The target is a bacterial protein of the DUF3568 family, possibly a single domain of it, and the binder is a helical miniprotein of 85 residues. The site combines a helical face, bearing hydrophobic side chains and lysines, with neighbouring strands and loops that carry glutamates. All structures here are computed, and every verdict on binding is a prediction rather than a measurement.

Target sequence: MPKKTFIALALLSVLVTATGCDTSLQVGDKVMGIQSGSFFFTDGTLRTQYKGASFDKTWEACEKTLKDMKALNIVKQKKISSGTMEAVMEGENVTITVEYVERDLTMVAVRIGVSGNNFASSLVHKKVKENLMKR

Starting binder: MEKEYLEELFDEYDEADESDEDVIEYYMLRFLLRMSPRGLLPREMKQLQKKAAASGSDEDYQQVIEYFKKHAKELVEALLKSEAQ

Backbone model:
Amino acid sequence: MPKKTFIALALLSVLVTATGCDTSLQVGDKVMGIQSGSFFFTDGTLRTQYKGASFDKTWEACEKTLKDMKALNIVKQKKISSGTMEAVMEGENVTITVEYVERDLTMVAVRIGVSGNNFASSLVHKKVKENLMKR
Amino acid sequence: MEKEYLEELFDEYDEADESDEDVIEYYMLRFLLRMSPRGLLPREMKQLQKKAAASGSDEDYQQVIEYFKKHAKELVEALLKSEAQ
């Protein structure tokens, strides 16, 4: 069996599937896996980039997260490649900003409260990532 | 008014299903949002969260969840005490 290094990617995912999915590389599962990058907490806002997630899918995951956490008064402004959601949780203002970085790489920034709350924002990020993985 | 809300918050948590991590995380967030601005969040809890964030491991995160579950009553008592003053 020749060692081909493939390259495989060049052979189209369809061909791998057509050859019987069977012994094939699980590129789809790993590519569909969601990874968060490093977290940066600056100026009260906790930011990271989610690899494997498009802007639209990430936006939807953030919406679902706010609803799952029963946030009140959700106000959304979505543009083509960026947007913000504002809401209230437990009397604190929550702002989530979502920005397109490149295909399958999206930035999410979470700010909770006037001065920012790292711990609470990290819980929101965790839930966003979980909601991305359910899709 | 705040005191009654905090008592209701704890009663809701106390009746919740502690085996459901999503539910526990929801209540943990609500407690955090009340405690952090008042400076009442325990240092150990903050340290556990920092460790979990740095490692990204499920095991370290579970230590945060277990800390919250074990100390939730003490946390709400601290909030109630701060409101009585």

In the starting model, the binder's helix 2 lies across target M69, M89, F119 and L123, with salt bridges to target E90, K126 and K127. Helix 1 also reaches target E90, while helices 3 and 4 gather around target F119.

The first mutant combines R34I and S36D in helix 2, and its predicted binding is stronger. Binder I34 still packs against target E90 but gives up the arginine's salt bridge, while D36 keeps the serine's hydrogen bond to target N117. The binder also shifts, bringing its M28 and Y61 onto target F119 as its L41 and M45 leave. Neither substitution can be credited alone, and both enter the current lead.

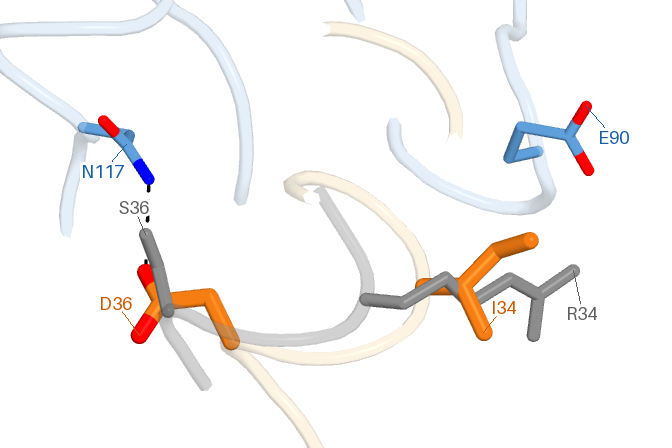
R34I and S36D beside target E90 and N117, with old side chains in gray, new ones in orange and target residues in blue. Only one of the repeated predictions is pictured each time, with dashes for its possible hydrogen bonds; the discussion ignores those that don't recur across predictions.

Together, Q49V and A52W in helix 3 are predicted to impair binding severely. Binder V49 stays on target F119, but the tryptophan lies against target S122 and K126, whereas the alanine touched F119. The pose moves, and binder Y61 loses F119 too. Crowding by the large ring is plausible, though the paired substitutions leave the cause open. Both are discarded.

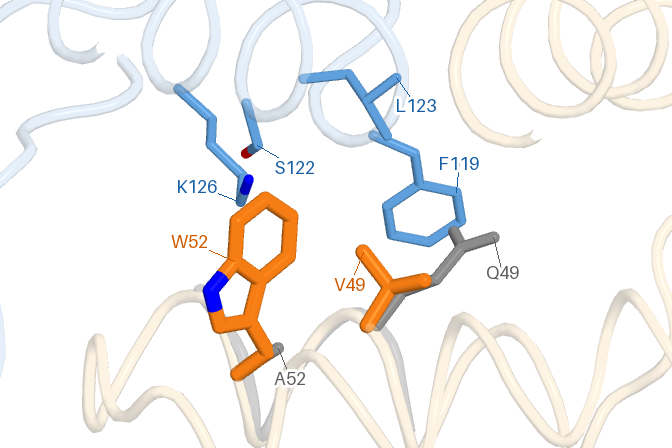
Q49V and A52W near target F119, S122, L123 and K126, with the old binder laid onto the new pose.

A52I alone is predicted to be highly damaging. The isoleucine only grazes target F119 and S122, and the binder shifts so that its M28 and Y61 come off F119. As with tryptophan, the inference is that position 52 has little room, so the lead keeps alanine.

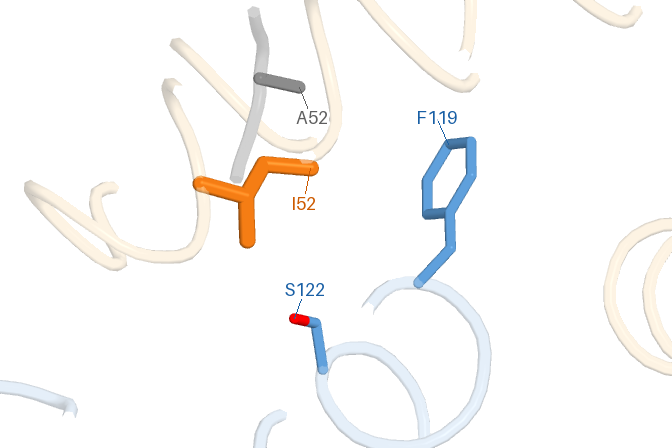
A52I with target F119 and S122.

D36Q leaves predicted binding essentially unchanged. Glutamine preserves the hydrogen bond to target N117 and adds some packing there. Serine, aspartate and glutamine all make this bond, which suggests that polarity matters more than charge. With no clear gain, D36 stays.

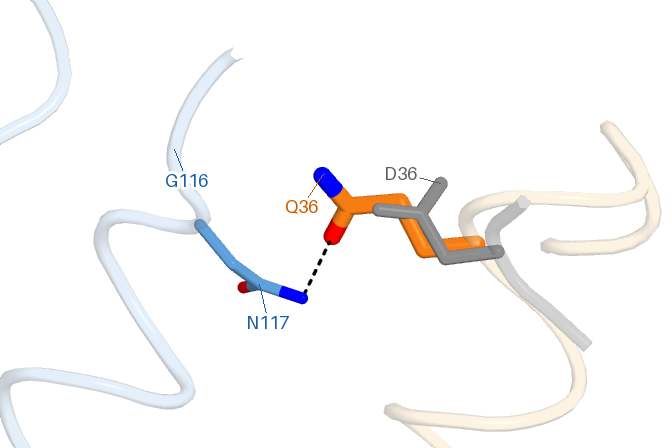
D36Q beside target G116 and N117.

With R30Y in helix 2, predicted binding is far weaker. The arginine both packs against target E90 and forms a salt bridge with it, whereas the tyrosine mutant cannot be placed reliably on the target. Losing the charge pair is a reasonable explanation, but there are no trustworthy new contacts to check it against. R30 is retained.

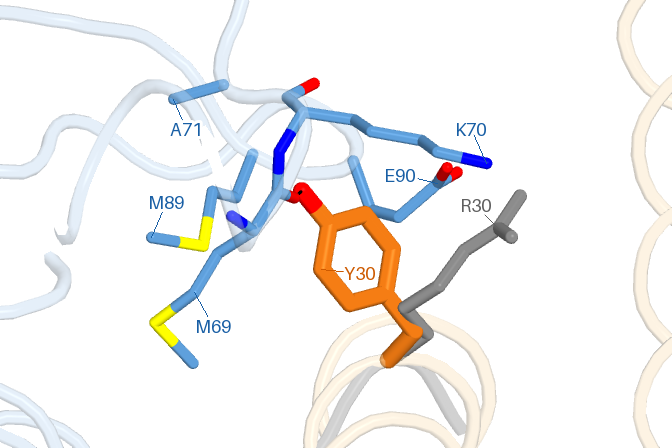
R30Y with target M69, K70, A71, M89 and E90.

G56Q, in the loop after helix 3, is predicted to improve binding. Glycine has no side chain and makes no lasting contact. Glutamine reaches across to pack on target F39 and hydrogen-bond to target S122, apparently extending the interface. This mutant becomes the current lead.

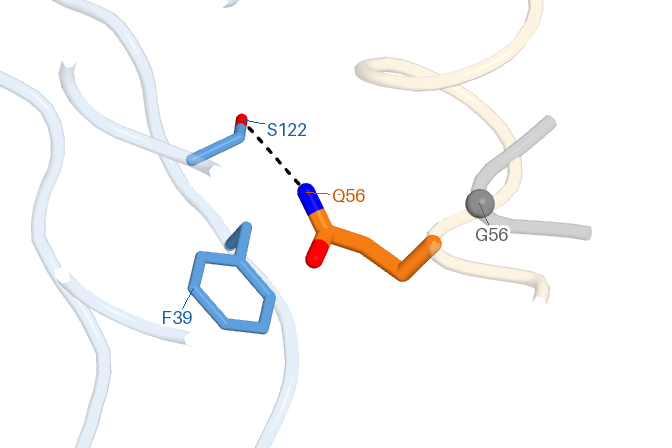
G56Q with target F39 and S122.

Y26I in helix 2 is predicted to be tolerated. Isoleucine keeps the tyrosine's packing on target M69 and also touches target D68, so an aromatic ring seems unnecessary. Elsewhere, binder Q56 loses its hydrogen bond to target S122. The lead is unchanged.

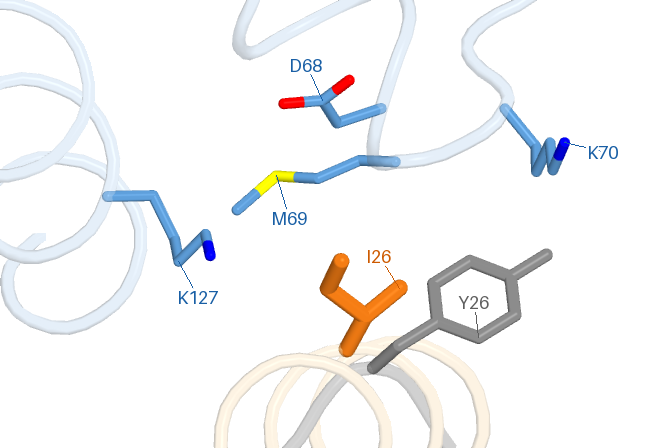
Y26I among target D68, M69, K70 and K127.

Pairing L33I with P37A in helix 2 weakens predicted binding. Binder I33 keeps the leucine's contacts with target M89, E90 and I112 and adds E92. Binder A37 also packs on E92, which the proline scarcely reaches, while binder L29 loses target M89. This mutant alone cannot show which substitution is responsible, and it is set aside.

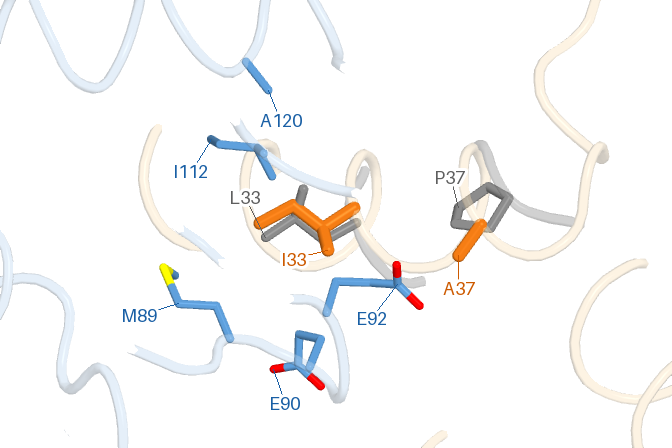
L33I and P37A near target M89, E90, E92, I112 and A120.

L9F in helix 1 is predicted to impair binding. Leucine only brushes target E90, and phenylalanine finds no stable partner on the target. The cost may be indirect, since nearby binder Y5 loses its hydrogen bond to E90. L9 stays.

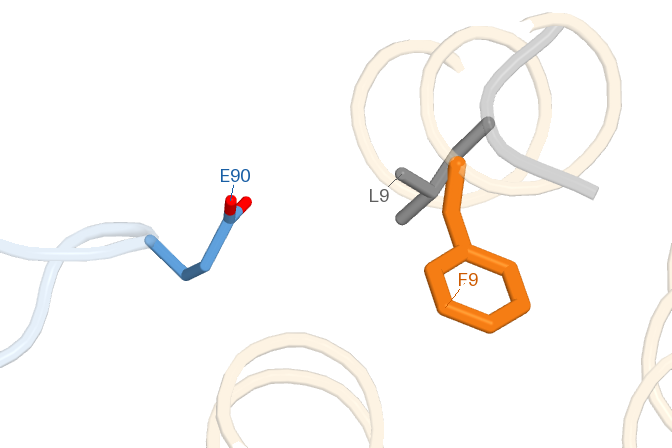
L9F near target E90.

Predicted binding falls sharply with Y5L, also in helix 1. The tyrosine packs on target E90 and hydrogen-bonds to it, while leucine, shorter and without a hydroxyl, does neither. Tyrosine probably anchors this helix to the target, and it is kept.

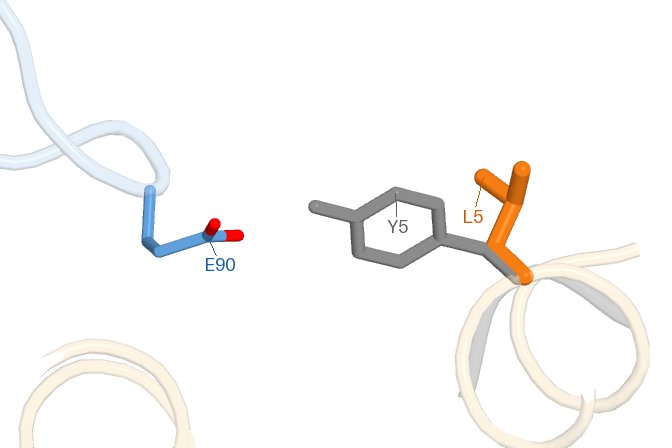
Y5L near target E90.

Q56E gives weaker predicted binding than the current lead. Glutamate is about the size of glutamine and still packs on target F39, but the hydrogen bond to target S122 disappears. Replacing the amide removes a hydrogen-bond donor and puts a charge beside an aromatic ring, and either could contribute. It is not adopted.

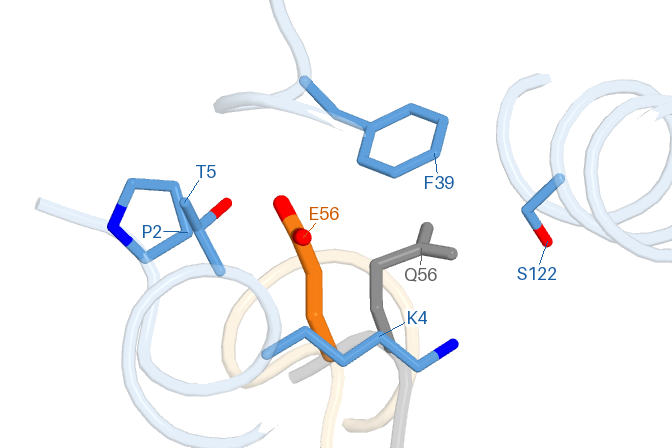
Q56E with target P2, K4, T5, F39 and S122.

Q56D is also predicted to be damaging. The shorter aspartate hardly reaches target F39 and makes no hydrogen bond to target S122. Taken together, the variants suggest that this loop position suits a long, neutral, polar side chain, and Q56 remains.

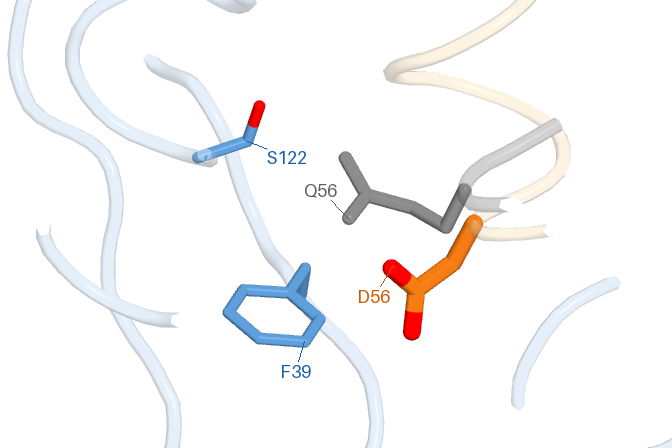
Q56D with target F39 and S122.

P37E in helix 2 is predicted to impair binding greatly. Where proline makes only glancing contact with target E92, glutamate sets a negative charge close to another. Repulsion is the likely cause, and the lead keeps its proline.

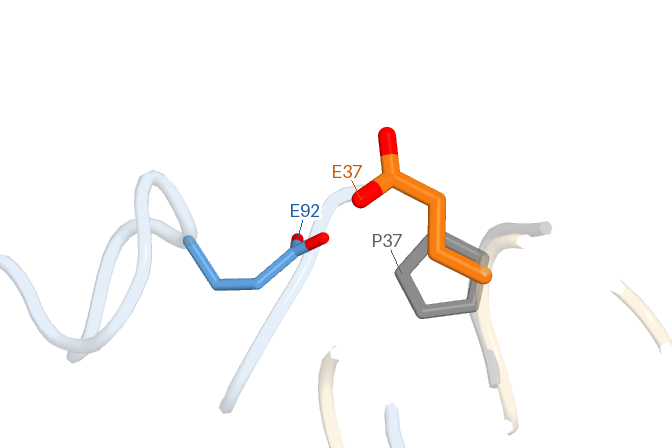
P37E beside target E92.

For L32S in helix 2, predicted binding is about the same. Leucine packs on target F119 and A120, whereas serine merely skims F119. Binder L33 and Y61 gain contacts while binder A52 and Q56 lose some, so the contacts do not clearly explain the tolerance. The substitution is not carried forward.

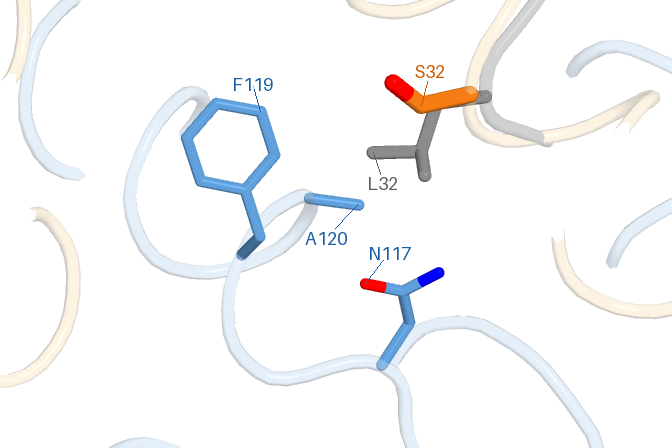
L32S near target N117, F119 and A120.

Shortening a helix 2 side chain with I34V makes predicted binding weaker. Both residues pack on target E90, so the contacts offer no obvious reason. The extra carbon of isoleucine may give a closer fit, and I34 stays.

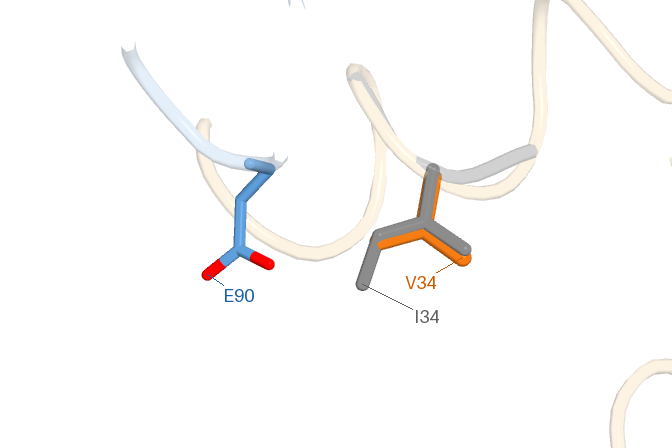
I34V beside target E90.

D22E in helix 2 is predicted to be neutral. The longer side chain exchanges a salt bridge with target K127 for one with target K134 and remains near the like-charged target E130. This looks like an even trade, and the lead keeps D22.

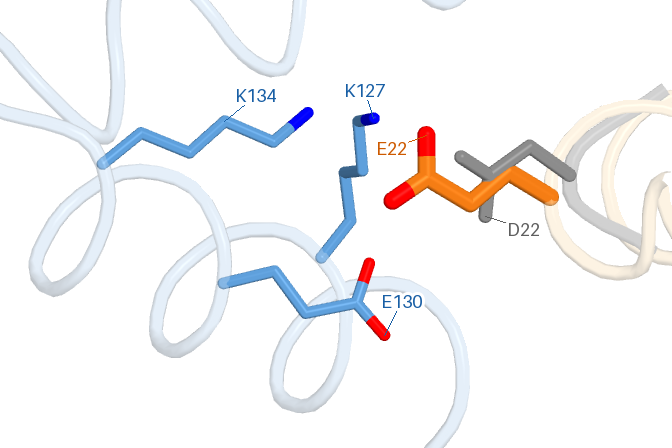
D22E with target K127, E130 and K134.

V64L in helix 4 is predicted to be very damaging. Leucine still packs on target F119, but the binder residues around that ring change: L41 and M45 gain contact as M28 and A52 lose it. The hydrogen bond to target S122 also passes from binder Q56 to Q49. The larger side chain probably disturbs a snug pocket, and valine is retained.

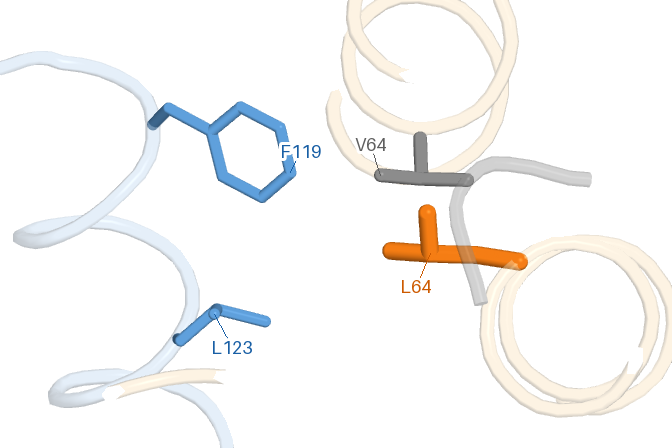
V64L with target F119 and L123.

On its own, L33I makes no real difference to predicted binding. Isoleucine again holds the leucine's contacts with target M89, E90 and I112 and adds E92. The earlier loss with L33I and P37A therefore points to P37A, or to the combination. The lead keeps L33.

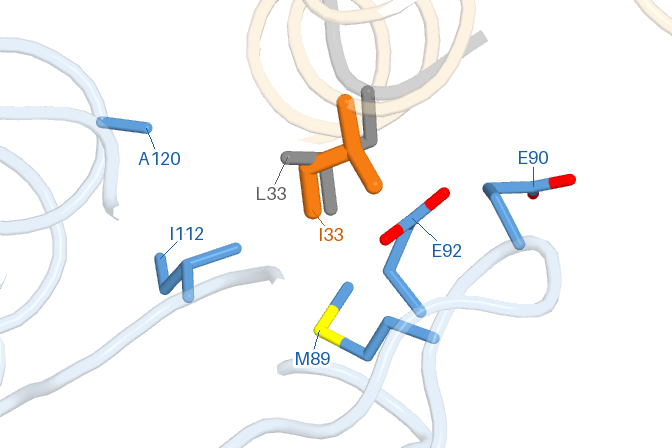
L33I among target M89, E90, E92, I112 and A120.

Y61F in helix 4 is predicted to be advantageous. Phenylalanine packs on target F119, S122 and L123 just as tyrosine does, while binder L33 gains target E92 and binder L32 loses target A120. The contacts do not settle the cause, but removing a hydroxyl from largely hydrophobic surroundings may lower the cost of burying the ring. The substitution joins the current lead.

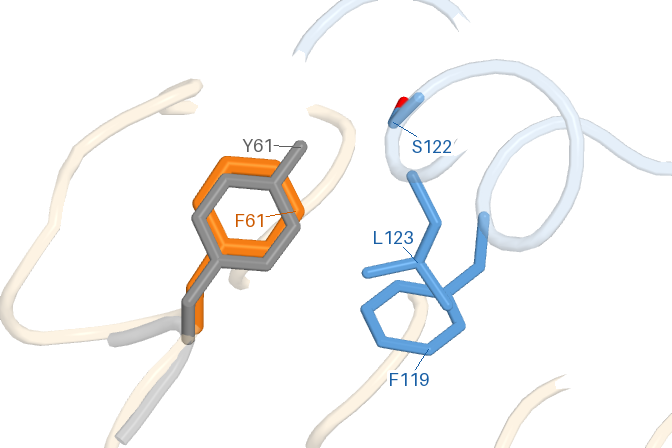
Y61F against target F119, S122 and L123.

This lead, carrying R34I, S36D, G56Q and Y61F, is the best design of the series. Its interface is modelled with confidence, and its predicted binding is far stronger than that of the starting binder.

Final binder: MEKEYLEELFDEYDEADESDEDVIEYYMLRFLLIMDPRGLLPREMKQLQKKAAASQSDEDFQQVIEYFKKHAKELVEALLKSEAQ

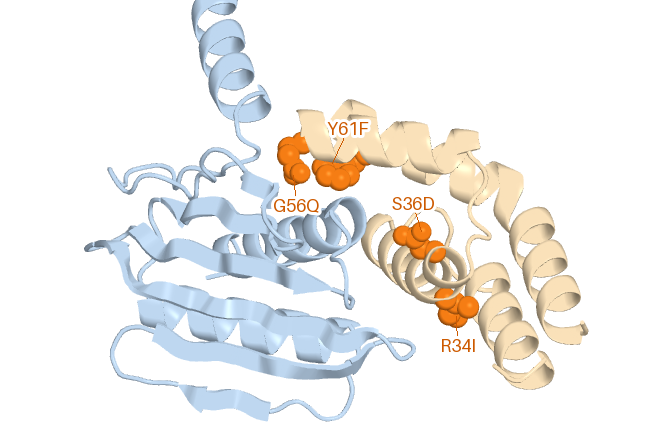
The whole final complex, with the target in pale blue, the binder in pale orange and side chains that differ from the start as orange spheres.

The predictions favor a close-fitting, mostly hydrophobic pocket around target F119, with small A52, compact V64 and aromatic F61 from the binder. Binder M28, L29 and L33 spread the packing over target L123 and M89, although only position 33 was varied. Target E90 is best served by tyrosine at binder position 5 and arginine at 30, with isoleucine preferred to valine at 34. At the edges, the models favor glutamine at binder position 56 for target F39 and S122, and accept a polar side chain at 36 for target N117 and either acid at 22 for the target's lysines. Binder positions 26, 32 and 33 allow some variation. The changes to avoid are added bulk at binder positions 9, 52 and 64, an acid at 56, and replacing P37, above all with a negative charge facing target E92.